# A minibinder against a Pseudomonas RHS repeat protein

A tryptophan juts from a helix of the target, an RHS repeat protein from Pseudomonas. Near it lie a second tryptophan and a sheet bearing both greasy and polar side chains. What should a 92-residue helical binder offer this surface? Every structure here is computed, and every binding verdict comes from those models rather than from measurement.

Target sequence: MIKTSRTSIFQWIKILSIWRGAIPHYYTPPLYQFERDALVRLILKRTDDGITEYAYDTADNLLTINFTDIRGDQQGLNYIYDALGQLLSETNSAGLLRYDYDELGNLQTLTLPDQRQLNHLYYGSGHLHQINLGGRVISDFERGALHDEVLSTRTS

Starting binder: SDLSKFSEKEKSIFKALVISAVLIFNEYGPSEEMDERLKELFKKAGLSKEELEAFIEMLDLFIEDNKDIFSEENIEFLKNLKKIVEEELASQ

Each trial alters the parent, meaning the best design so far. Swaps are always in the binder, and target residues are labelled as such.

## The edge of the sheet

Trial 1. What does Leu41Ile do in the second helix?

Prediction: it is expected to enhance affinity. Both side chains rest against target Ile138, but with isoleucine the two backbones also form a hydrogen bond. Branching close to the backbone may seat the helix more snugly. This design becomes the parent.

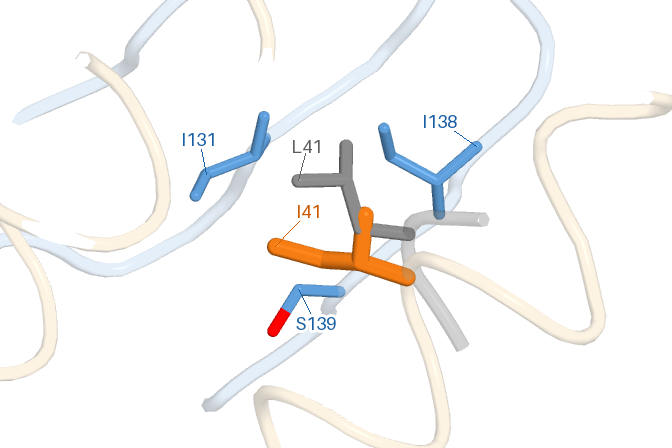
Leu41Ile near target Ile131, Ile138 and Ser139, with the old side chain gray, the new one orange and target residues blue. In every panel, a dashed line is a polar contact in that particular model; some don't hold up in repeat predictions, and the text doesn't count them.

Trial 2. How does Asp2Asn/Arg37Lys/Asn74His fare?

Prediction: it should bind better. Lys37 stays against target Phe141 and adds hydrogen bonds with target Ser139 and Asp140. Asn2 leaves target Pro24, while His74 keeps target Trp12 but drops a hydrogen bond to target Thr7. Binder Lys15 also picks up hydrogen bonds to target Ser17 and Tyr99. No single swap can claim the credit, and all three pass into the new parent.

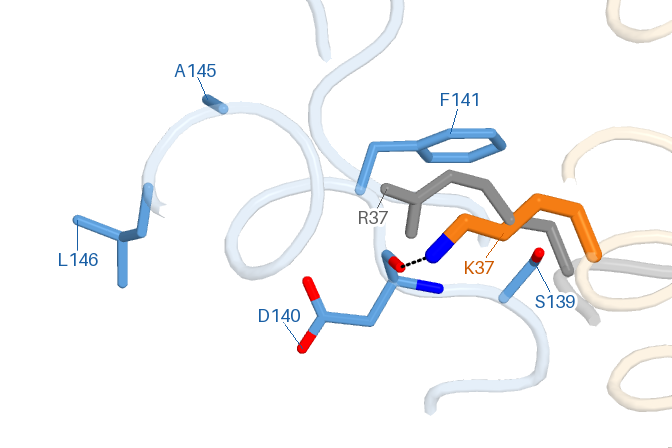
Arg37Lys beside target Ser139, Asp140 and Phe141.

## The face of the first helix

Trial 3. What follows from adding a hydroxyl with Ala16Ser?

Prediction: this is expected to reduce affinity. Alanine grazes target Leu110, Leu112 and Leu118, and serine also brushes target Leu97. The hydroxyl probably gives up water without finding a partner among these leucines. The parent stays.

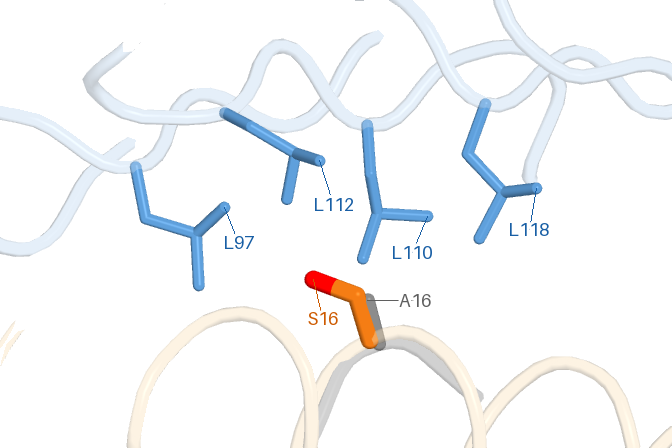
Ala16Ser among target Leu97, Leu110, Leu112 and Leu118.

Trial 4. What about Ser4Asp/Lys15Phe/Ser20Asn?

Prediction: the variant is expected to bind far worse, and is dropped. Its placement is too uncertain to read new contacts. In the parent, Ser4 only skims target Ile23, Ser20 hydrogen-bonds to target His120, and Lys15 forms a salt bridge with target Glu90 alongside its hydrogen bonds. Phenylalanine cannot supply those polar links, which makes it a suspect.

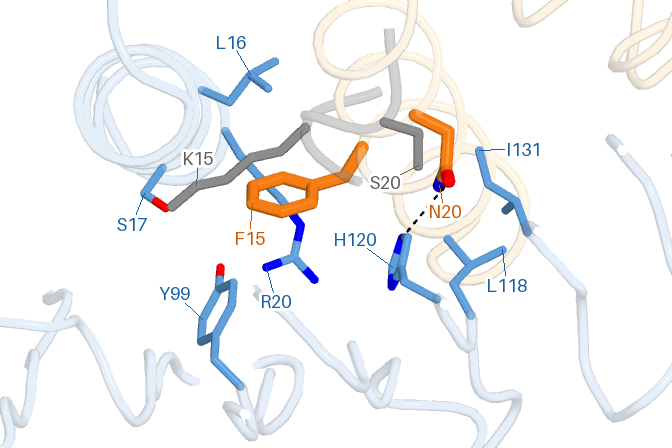
Lys15Phe and Ser20Asn with target Ser17, Arg20, Tyr99 and His120.

Trial 5. Does Lys11Tyr make a difference?

Prediction: affinity is expected to stay about level. Lysine hardly reaches target Arg20, whereas tyrosine lies against target Trp19 and Arg20 and hydrogen-bonds to the backbone of target Leu16. Why the extra contact earns nothing is unclear. The parent is retained.

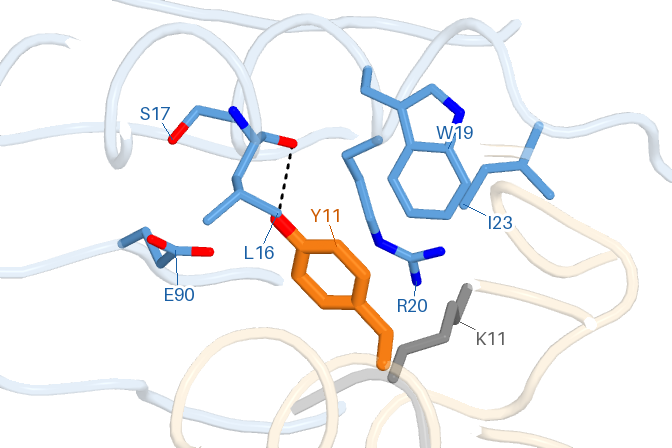
Lys11Tyr near target Leu16, Trp19 and Arg20.

## The second helix and neighbouring contacts

Trial 6. Where does Glu40Lys/Ile41Val/Asn66Leu lead?

Prediction: it is expected to impair binding severely, so it is discarded. Val41 preserves the contacts of isoleucine, and Leu66 settles against target Ile15. Lys40, however, loses glutamate's hold on target Ser139 and the Asp140 backbone, and binder Lys15 loses its hydrogen bonds. The charge reversal is a plausible cause, though not an isolated one.

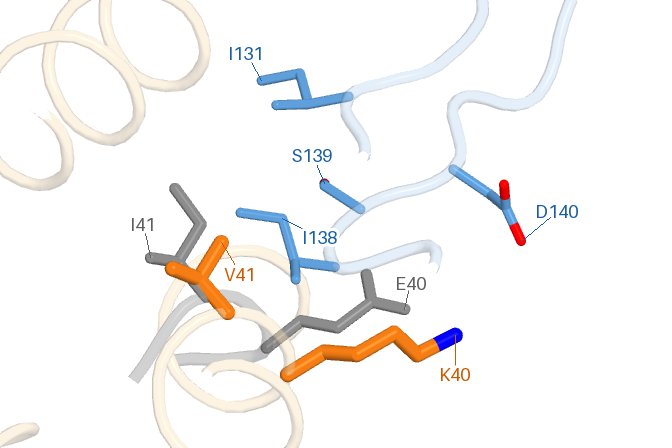
Ile41Val and Glu40Lys by target Ile138, Ser139 and Asp140.

Trial 7. What happens when Ser12Ala removes a hydroxyl from the first helix?

Prediction: binding should be essentially unchanged. Either residue sits against target Pro113, so the hydroxyl appears dispensable in this parent, which stays in place.

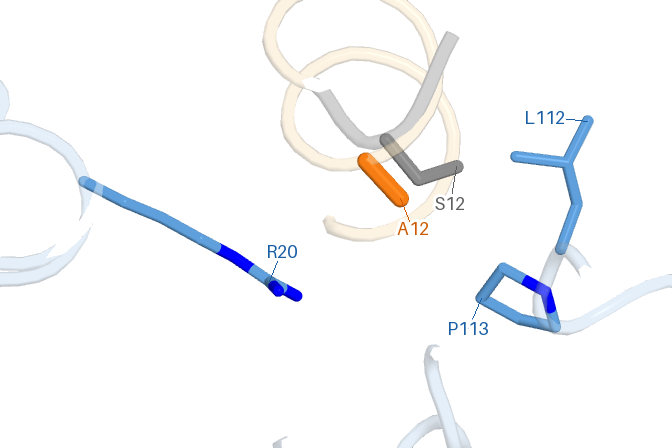
Ser12Ala near target Arg20, Leu112 and Pro113.

Trial 8. How about Lys37Ser/Leu61Ala/Glu73Val?

Prediction: these swaps are predicted to impair binding, and are left behind. Ser37 keeps target Ser139 and Phe141 but loses the hydrogen bond to the target Asp140 backbone, as does binder Glu40. Serine may simply be too short. Position 61 makes only glancing contact, and position 73 has no lasting partner before or after.

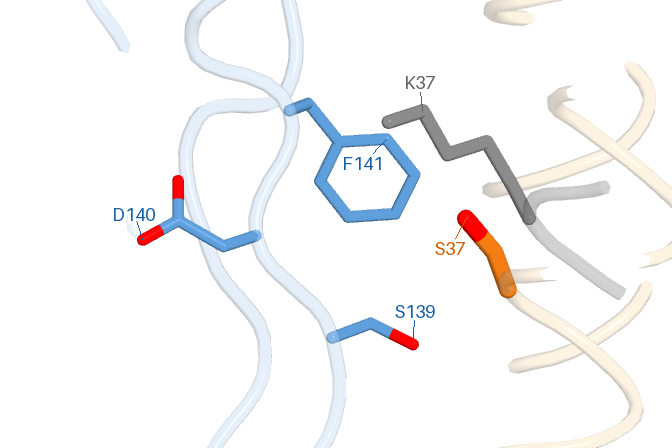
Lys37Ser beside target Ser139, Asp140 and Phe141.

Trial 9. What does Lys11Glu/Met58Arg/Leu78His do around the tryptophans?

Prediction: a steep fall in affinity is expected. Glu11 meets target Arg20, and His78 still touches target Trp12. Arg58 retains little of methionine's contact with target Trp19, and binder Phe14 loses that ring too. More polar surroundings may suit the tryptophans poorly. The parent stands.

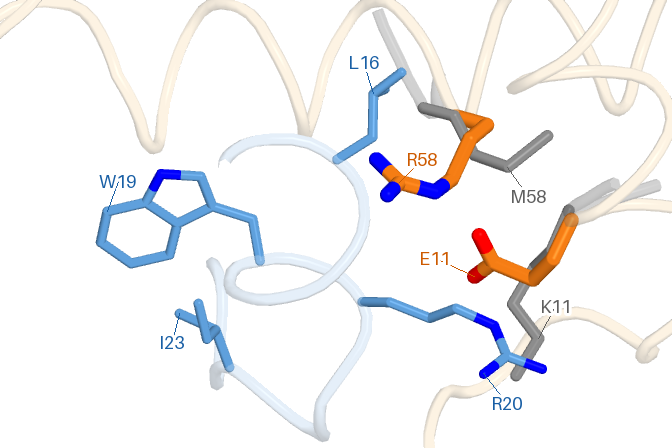
Met58Arg and Lys11Glu near target Leu16, Trp19 and Arg20.

Trial 10. What comes of Ala45Glu, late in the second helix?

Prediction: the design should bind worse, and is set aside. Alanine lightly touches target Leu133, Arg136 and Ile138, while glutamate finds no stable partner. The binder shifts: its Lys9 gains a salt bridge with target Asp114, but its Ile24 and Tyr28 leave target Phe141. A larger, charged group probably fits this mostly greasy corner badly.

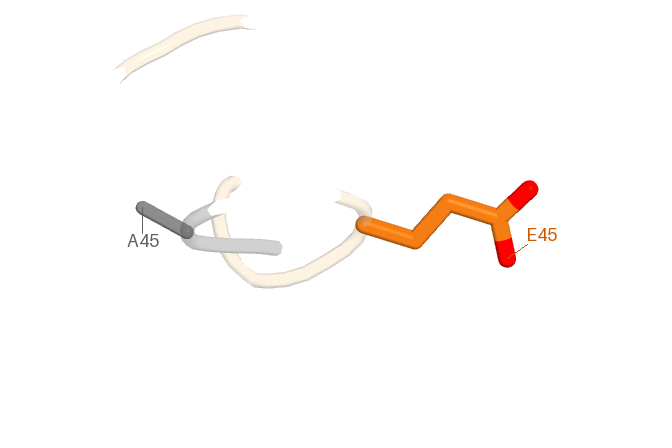
Ala45Glu, with the old binder laid onto the new pose.

## Around target Arg20 and along the sheet

Trial 11. How does the target receive Phe14Tyr/Lys15Glu/Lys37Val?

Prediction: the combination is predicted to impair binding sharply, and is not kept. Tyr14 still meets target Trp19. Glu15 forms a salt bridge with target Arg20 but sits near the like charge of target Glu90, formerly lysine's partner. Val37 keeps target Phe141 and loses its hydrogen bonds. Repulsion and lost bonds may both contribute.

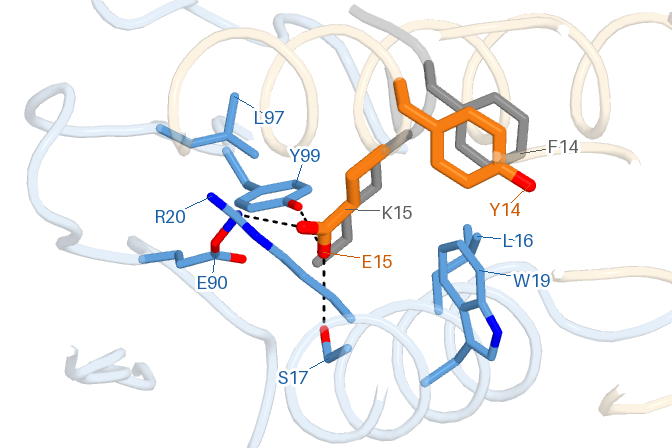
Lys15Glu and Phe14Tyr with target Trp19, Arg20, Glu90 and Tyr99.

Trial 12. And Lys11Glu/Gly46Asp/Ile69Phe?

Prediction: it is expected to bind much worse. Yet Glu11 gains a salt bridge with target Arg20, Phe69 contacts target Ile15 more fully, and Asp46 skims target Arg136 as glycine did. These contacts do not explain the result. The parent remains.

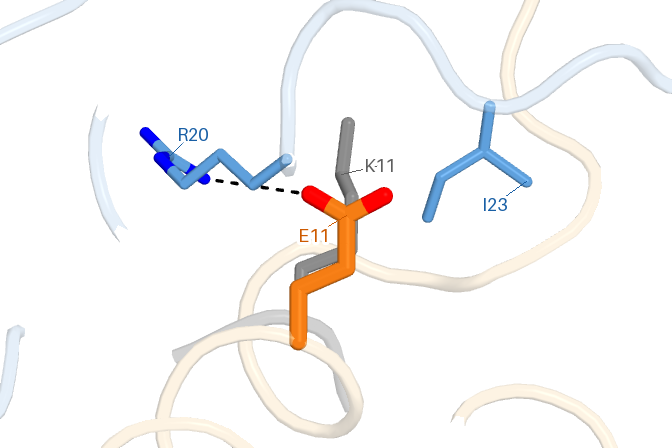
Lys11Glu near target Arg20 and Ile23.

Trial 13. What is the effect of Ser12Asn/Ile41Leu/His74Asp?

Prediction: the swaps are expected to reduce affinity greatly, so none is adopted. Asn12 and Asp74 gain hydrogen bonds to target Arg20 and Thr7, respectively. Leu41 gives up the backbone bond with target Ile138, which fits trial 1, although its partners may share the blame.

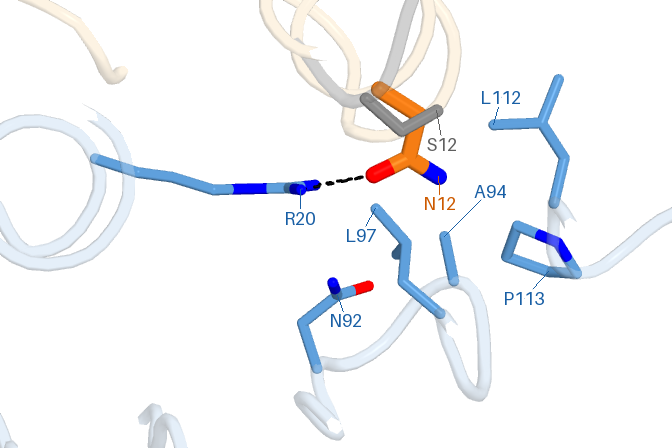
Ser12Asn among target Arg20, Leu97 and Pro113.

Trial 14. Does Asn26Asp/Lys44Arg/Phe70His shift the balance?

Prediction: no real change in binding is expected. Asp26 stays marginal beside target Ser8 and Ile9. Arg44, long and positive like lysine, preserves the contacts with target Arg136 and Ile138. His70 loses target Ile15 but keeps a ring against target Trp12. The parent continues.

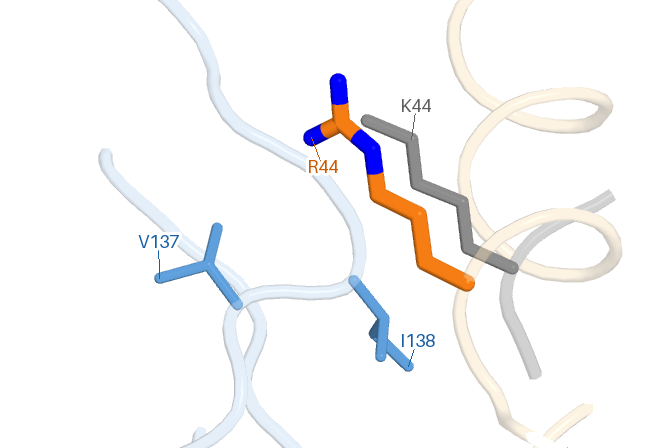
Lys44Arg by target Val137 and Ile138.

Trial 15. What does Lys15Ile/Leu23Thr/Ile24Ala do to the first helix?

Prediction: this design should bind far worse, and is passed over. Ile15 touches target Arg20 and Leu97 but forfeits lysine's salt bridge and hydrogen bonds. The smaller Thr23 and Ala24 lose target Ile9 and Ile131, respectively. Polar anchoring and hydrophobic cover disappear together, and either could matter.

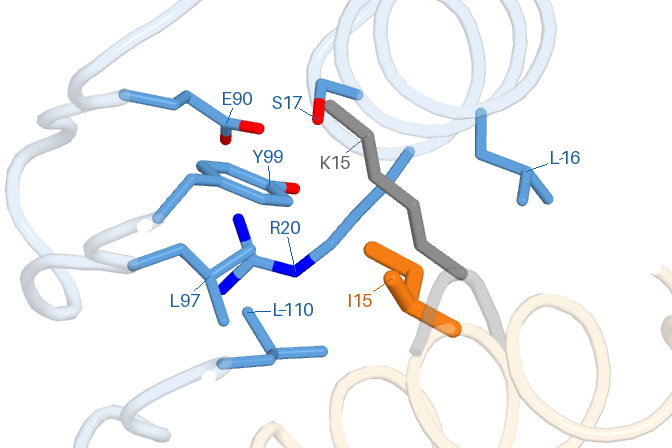
Lys15Ile with target Ser17, Glu90, Leu97 and Tyr99.

## The loops and the sheet's edge

Trial 16. How does Leu3Met/Glu40Asn/Ile41Phe compare?

Prediction: it is predicted to bind worse. Met3 trades target Pro24 and Phe67 for target Asp49, and Asn40 loses target Ser139 and Asp140. Phe41 reaches target Leu118 and Ile131 but lacks the backbone bond with target Ile138. The added bulk apparently fails to offset these losses, and the parent holds.

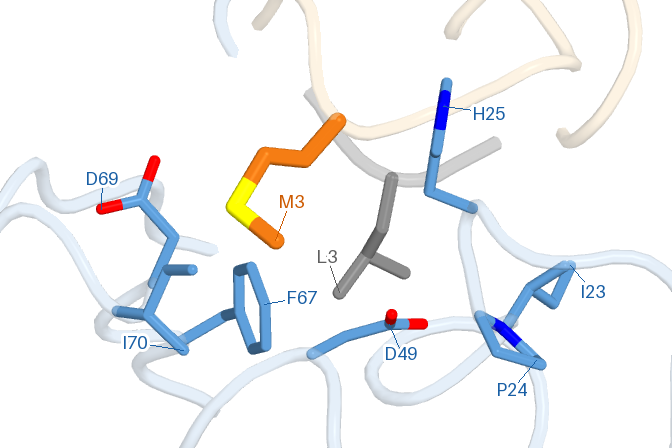
Leu3Met near target Pro24, Asp49 and Phe67.

Trial 17. What about Gly46Asn, in the loop after the second helix?

Prediction: affinity should be much the same. Both residues only brush target Arg136, so asparagine seems to add little. The parent is kept.

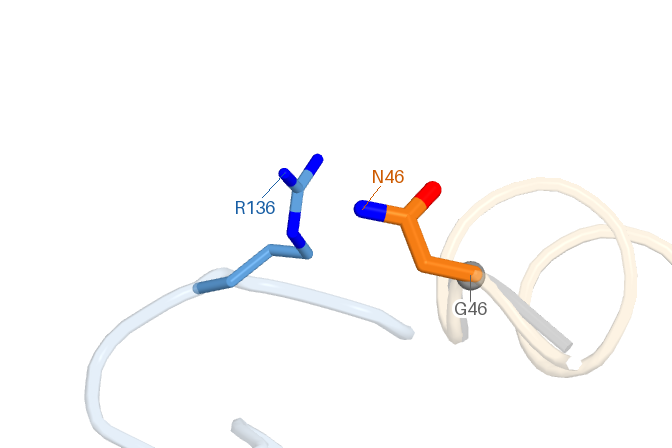
Gly46Asn beside target Arg136.

## What this target wants

The best design is the one from trial 2, carrying Asp2Asn/Arg37Lys/Leu41Ile/Asn74His. It is predicted to bind better than the start, with a confidently modelled interface.

Final binder: SNLSKFSEKEKSIFKALVISAVLIFNEYGPSEEMDEKLKEIFKKAGLSKEELEAFIEMLDLFIEDNKDIFSEEHIEFLKNLKKIVEEELASQ

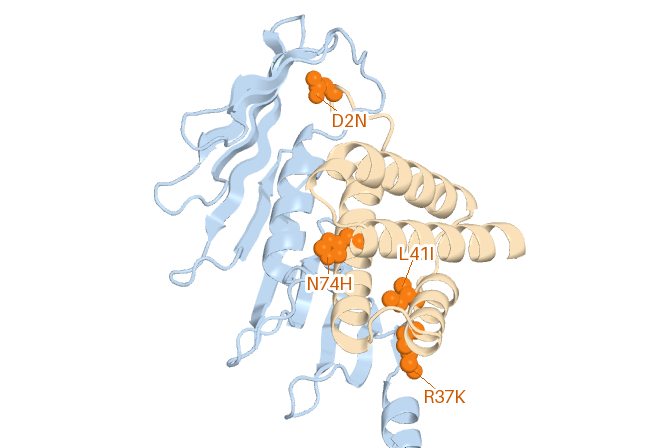
The final complex, with the target pale blue, the binder pale orange and side chains that differ from the start as orange spheres.

The predictions favor a largely hydrophobic cover for the target's tryptophans: binder Phe14, Met58 and Phe62 at Trp19, and binder Val22, Phe77 and Leu78 at Trp12. Along the first helix, they favor nonpolar Ala16 facing the target's leucines, with Leu23 and Ile24 filling space further along. Binder Lys15 suits target Glu90, Ser17 and Tyr99. Every variant replacing it is predicted to bind far worse, though each carries other swaps.

At the sheet's edge, the models prefer binder Ile41, whose backbone bond survives with valine but not with leucine or phenylalanine. They also favor keeping binder Lys37 and Glu40 within hydrogen-bonding reach of the target Asp140 backbone, again on evidence from combined swaps.

The clearest changes to avoid are a hydroxyl at binder position 16 and glutamate at 45. Positions 11, 12 and 46 accept tyrosine, alanine and asparagine, respectively, with little predicted effect. A new salt bridge or a larger contact is not enough by itself: the predictions favor keeping the existing polar links and hydrophobic cover together.